Minibinder design against a bacterial TrkA C-terminal domain

The starting design is an 88-residue minibinder that rests on its target, a bacterial TrkA C-terminal domain-containing protein, through three strands, a loop and its second helix.

Target sequence: ERVAADQLQVTISPRSQMHGVEVGELRLPRGASVSLVIRDGHTLVPEARTALRHGDDLVVVTPRKQREATERRLRQVSEVGRLAGWLDD

Starting binder sequence: MSNLVLLLFKLKINGKEYYVLQVYNLDTGKVLDVSDLIKISESKEKYKKLLEKYKKKYKGIKAVTPENKKEKKKIKEIITIIVKISKQ

The binder's strands and loop lay L11, I13, V20, V31, V34 and L37 over a patch formed by target S35, L36, I38, T43, V45 and V59. Binder K12, Q22 and S35 hydrogen bond to target Q9, S35 and T43, respectively. The second helix covers target V3, A5, R30, G31, V61 and P63.

All structures and outcomes here come from computation, and none is an experimental measurement. Each mutant is made from, and compared with, the baseline, meaning the best design so far. Replacements always refer to the binder.

Mutant 1. With L11E and D36N, the design is predicted to bind far worse and has no reliable pose. L11, on the first strand, lay against target I38 and V59, whereas loop residue D36 only grazed target T43. Burying a carboxylate among aliphatic side chains is the likelier cost, although the replacements are not tested separately.

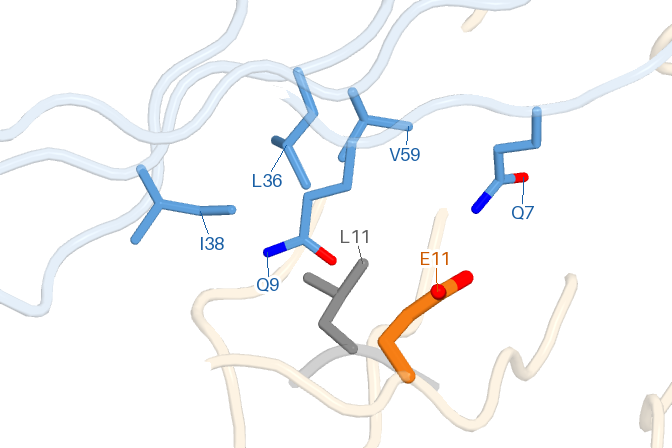
L11E laid onto the baseline pose near target I38 and V59, with the old side chain gray, the new one orange and target residues blue. Here and below, any dashes link polar atoms that lie close in one sampled model; a bond that most other predictions lack is treated as absent in the text.

Mutant 2. V20A with K87E scores below the baseline, and its placement is uncertain. V20, on the second strand, touched target L36, which alanine may be too short to reach. K87, on the second helix, rested on target R30 and G31, with a backbone hydrogen bond to R30. Glutamate might seem a good partner for that arginine, but the pair shows no benefit.

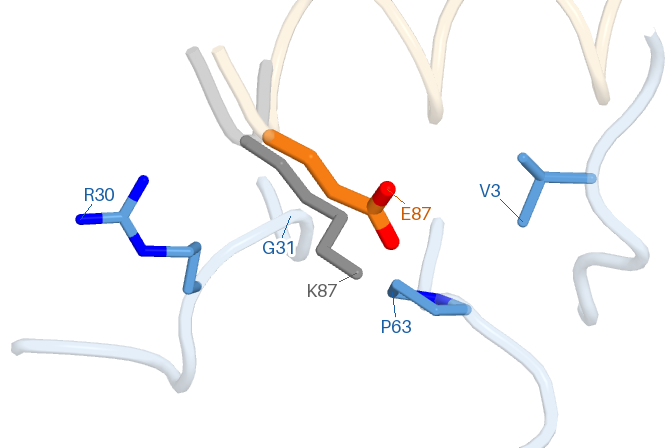
K87E beside target V3, R30, G31 and P63.

Mutant 3. The combination of D33E, V34F and I79L is expected to be a much weaker binder. No dependable pose emerges. On the third strand, D33 skimmed target V45 and V34 nestled among target L36, T43 and V45, while helical I79 met target V61. A phenyl ring may overfill the valine's site, though the other replacements could contribute.

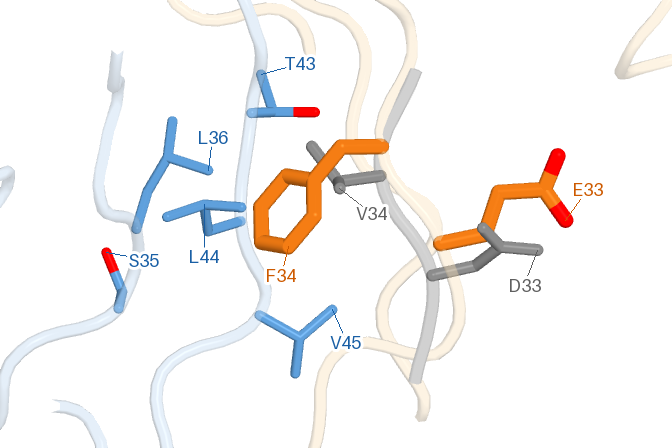
V34F and D33E with target L36, T43 and V45.

Mutant 4. L11R and Q22P together are predicted to be deleterious, and the binding arrangement is left unresolved. Arginine brings charge to the spot where leucine met target I38 and V59. Proline cannot reproduce the hydrogen bond from Q22 to the backbone of target S35, and it fits poorly in most strands. Either could explain the result.

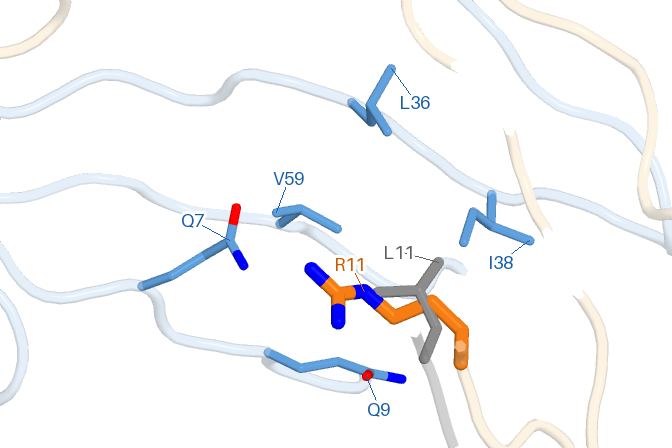
L11R near target L36, I38 and V59.

Mutant 5. T80D with K87M, both on the second helix, is predicted to bind better. T80 touched only target V3, whereas D80 also reaches A4 and hydrogen bonds to the backbone of A5. M87 lies against target V3, G31 and P63, giving up the lysine's contacts with R30. A short hydrogen bond acceptor and a flexible nonpolar chain plausibly suit these sites, even though binder F9, V20 and V31 lose contact with target Q7, L36 and V45, respectively. Both replacements enter the baseline.

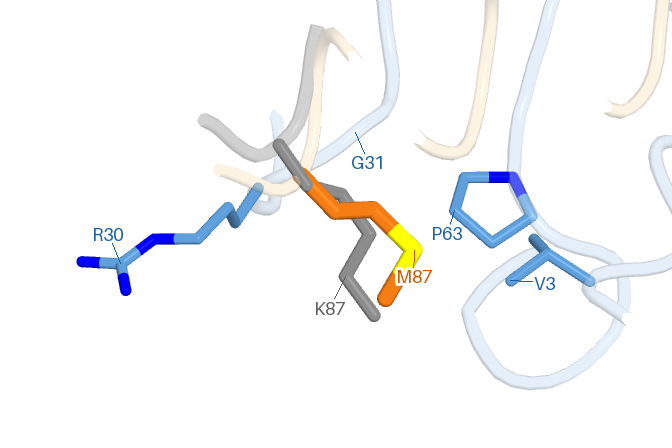
K87M beside target V3, R30, G31 and P63.

Mutant 6. Adding I13L, Y24W and D36E gives what is expected to be a stronger binder. On the first strand, L13 keeps the isoleucine's contact with target I38 and also reaches D57, and nearby binder L11 regains contact with I38. On the second strand, W24 rests against target S35, which tyrosine only brushed. E36 stays as marginal to target T43 as aspartate was. Fuller coverage of the target's strands may account for the gain, and all three are carried forward.

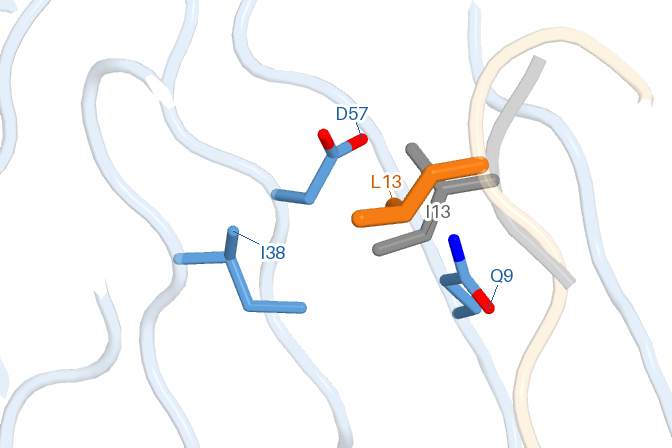
I13L with target Q9, I38 and D57.

Mutant 7. V34L, K76E and V83L yield a mutant that scores below the baseline. Some changes look attractive: L34 adds target L44 to its contacts, helical E76 trades a like-charge approach to target R64 for a salt bridge with R2, and binder E36 gains hydrogen bonds to target H42 and T43. However, L83 exchanges target V61 for V3, binder L11 leaves target I38, and binder D80 loses target A4 and its bond to A5. The longer leucines may shift the binder off more valuable contacts.

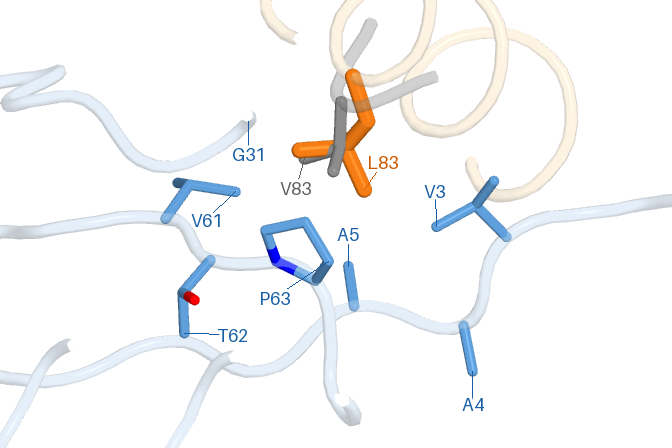
V83L among target V3, A5, V61 and P63.

Mutant 8. E36W plus I75E is predicted to be strongly deleterious. W36 leans on target H42, where glutamate only skirted T43, and position 75 has no persistent target contact in either form. The contacts do not explain the drop. A bulky ring may disturb the loop, or the new charge at 75 may unsettle the binder's own fold.

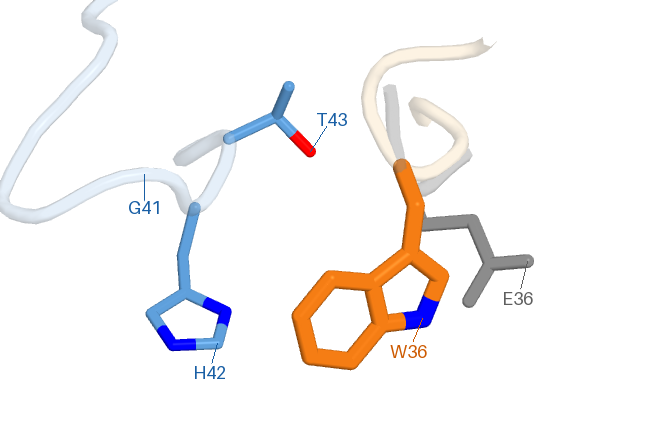
E36W next to target G41, H42 and T43.

Mutant 9. The set E36K, I79V and K84Y is predicted to be neutral, so the baseline stays. K36 remains at the fringe of target T43, suggesting that the sign of the charge matters little there. V79, like isoleucine, only grazes target A5 and V61, now brushing Q7 too. On the same helix, Y84 keeps target V3 but lacks the lysine's hydrogen bond to the backbone of target E1, and binder V83 loses target V61. These losses are either minor or offset.

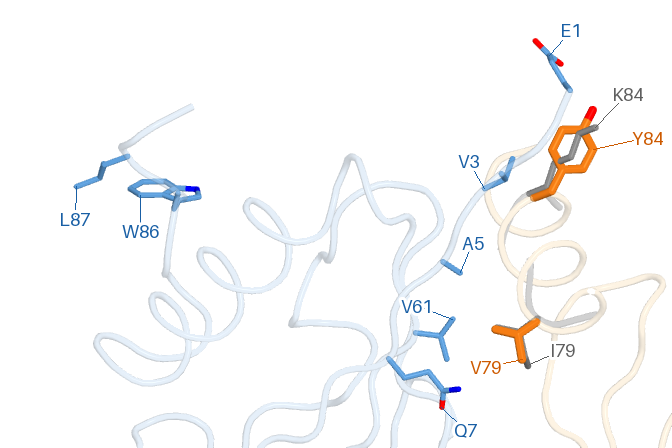
K84Y and I79V with target E1, V3, A5, Q7 and V61.

Mutant 10. With V34I and L37Y, the design is expected to be a weaker binder. I34 touches the same target residues as valine, L36, T43 and V45, so its extra carbon finds no new partner. In the loop, Y37 keeps target I38 and G41 but loses the leucine's contact with T43. Binder D80 gains a salt bridge to target R2, yet this does not rescue the mutant. The patch may favor the smaller side chains.

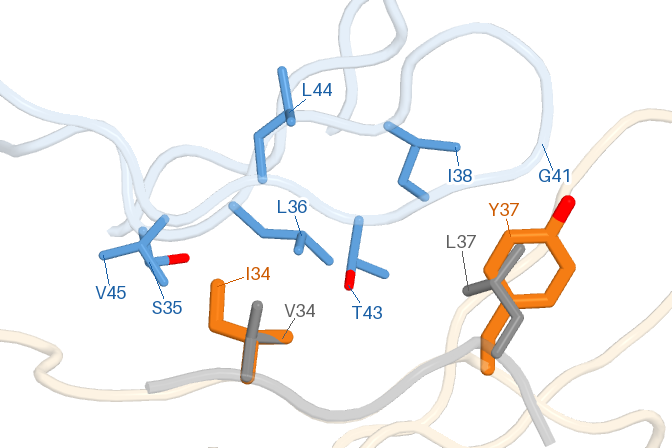
V34I and L37Y over target L36, I38, G41, T43 and V45.

Mutant 11. F9Q, E36Y and K84R together score far below the baseline. Q9, on the binder's first strand, hydrogen bonds to target Q7, which phenylalanine hardly reached. Y36 spreads over target G41, H42 and T43, bonding to the backbone of the first two, while R84 keeps target V3 but loses the bond to E1. Binder L13 and Y18 also gain contacts. Against this, binder L11 leaves target I38, binder V34 leaves target L36, and the backbone hydrogen bond from binder S35 to target T43 breaks. The new contacts seem to come at the expense of central ones.

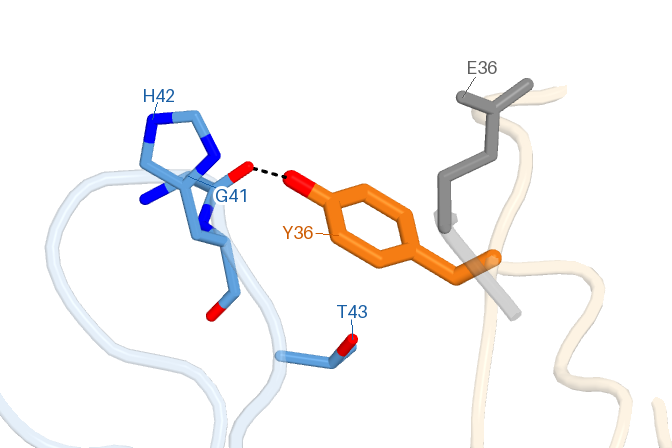
E36Y beside target G41, H42 and T43.

Mutant 12. I79M and S86L, both on the second helix, are jointly predicted to be beneficial and join the baseline. M79 settles against target V61, which isoleucine by now only grazed, probably because the unbranched chain reaches farther. L86 touches target G31 as serine did, but offers more nonpolar surface and is generally better suited to a helix. Their separate contributions are unknown.

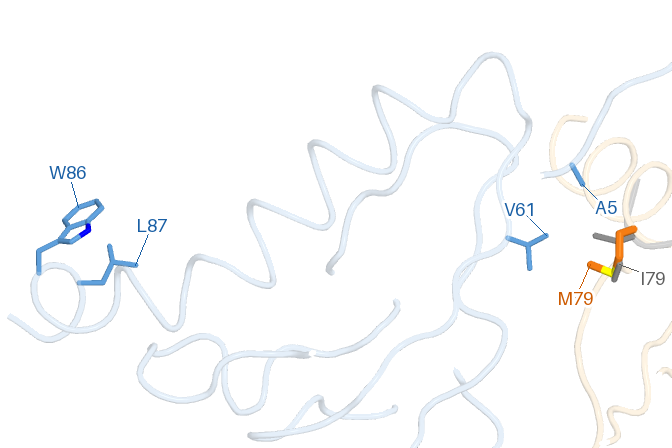
I79M with target A5, V61, W86 and L87.

Mutant 13. The pair L11F and D80Y is predicted to bind far worse, with no trustworthy placement on the target. L11 lay against target I38, and D80 fitted beside target V3 and A4 while bonding to the backbone of A5. Phenylalanine preserves nonpolar character but may be too bulky, and tyrosine is unlikely to reproduce the aspartate's short-range bond.

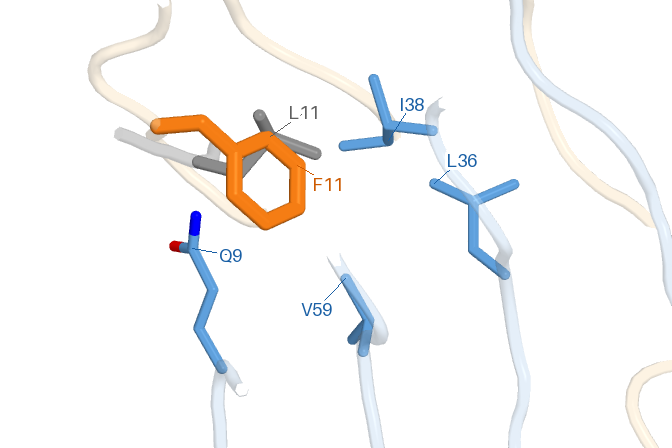
L11F near target L36, I38 and V59.

Mutant 14. S35N, D80H and M87Q produce what is expected to be a much weaker binder, and its pose cannot be assigned. Binder S35 bonded to target T43 through its backbone, which asparagine could in principle still do. Histidine removes the carboxylate beside target A5. Glutamine puts a polar amide where methionine, in this baseline, covered target V3, G31 and P63 and made a backbone bond to R30. The two helical replacements are plausible causes, but neither is isolated.

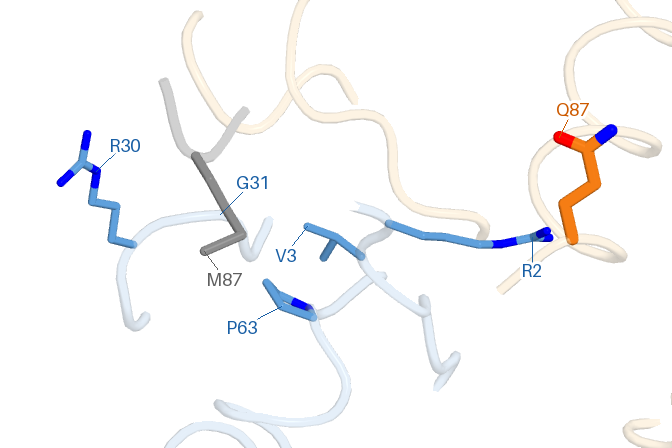
M87Q laid onto the baseline pose near target V3, R30, G31 and P63.

Mutant 15. With L8T, L50I and I85V, the design scores above the baseline, and all three are kept. They sit on the first strand, first helix and second helix, respectively, and none has a lasting target contact before or after. The contacts therefore offer no explanation, though an indirect effect on the binder's fold is possible.

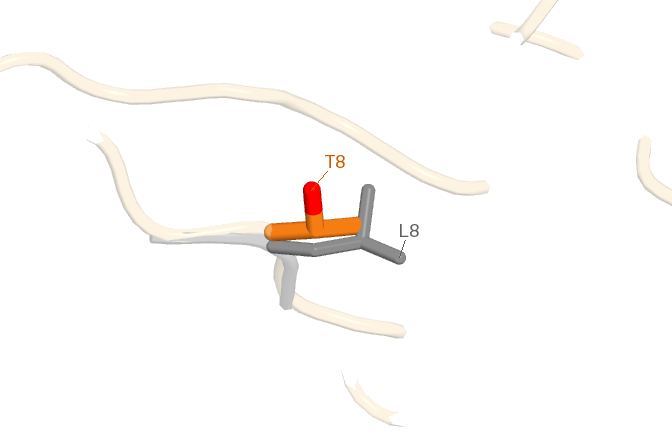
L8T, with no target residue close enough to be drawn.

Mutant 16. V31N with D80I is predicted to be highly deleterious and leaves the pose undetermined. V31, on the third strand, rested against target S35, and asparagine is both more polar and less favorable in strands. The isoleucine side chain cannot hydrogen bond to the backbone of target A5 as aspartate did. Every mutant that replaces D80 falls sharply, although each also carries other replacements.

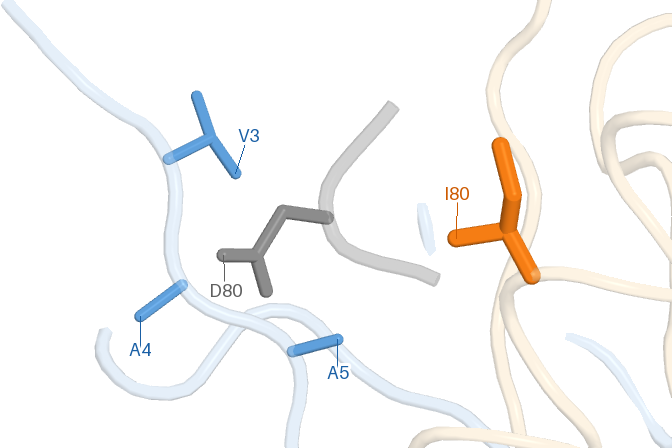
D80I laid onto the baseline pose beside target V3, A4 and A5.

The best design is mutant 15, which carries L8T, I13L, Y24W, D36E, L50I, I79M, T80D, I85V, S86L and K87M. It has a confidently modelled interface and is predicted to bind far better than the starting design.

Final binder sequence: MSNLVLLTFKLKLNGKEYYVLQVWNLDTGKVLDVSELIKISESKEKYKKILEKYKKKYKGIKAVTPENKKEKKKIKEIMDIIVKVLMQ

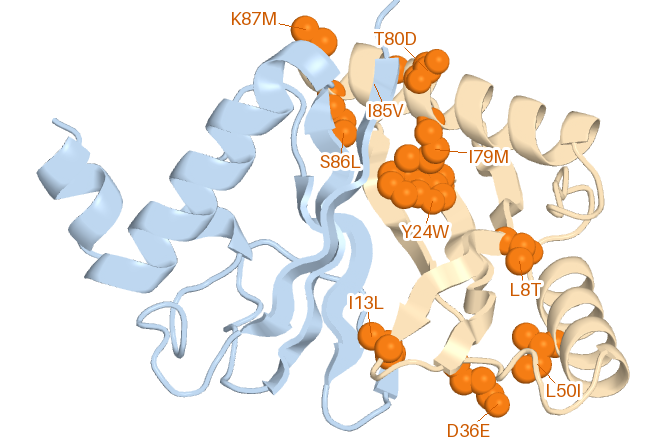
The whole final complex, with the target pale blue, the binder pale orange and side chains that differ from the start as orange spheres.

The predictions favor a binder that covers two areas of this target, though the preference at any single position is inferred from grouped replacements. Over target L36, I38, T43 and V45, they favor modest aliphatic side chains: leucine at binder 11, 13 and 37, and valine at 34. Binder W24 and V31 cover target S35, and hydrogen bonds from binder K12, Q22 and S35 to target Q9, S35 and T43 hold the strands and loop in place. Over target V3, A5, G31, V61 and P63, they favor a helix bearing nonpolar M79, V83, L86 and M87, with aspartate at 80 bonding to the backbone of target A5.

The changes to avoid, by the same predictions, are a charge or a ring at binder 11, anything larger than valine at 34, an aromatic at 36 or 37, proline at 22, and loss of D80 or M87. New salt bridges and hydrogen bonds at the rim appear to be a poor trade when they displace the central contacts.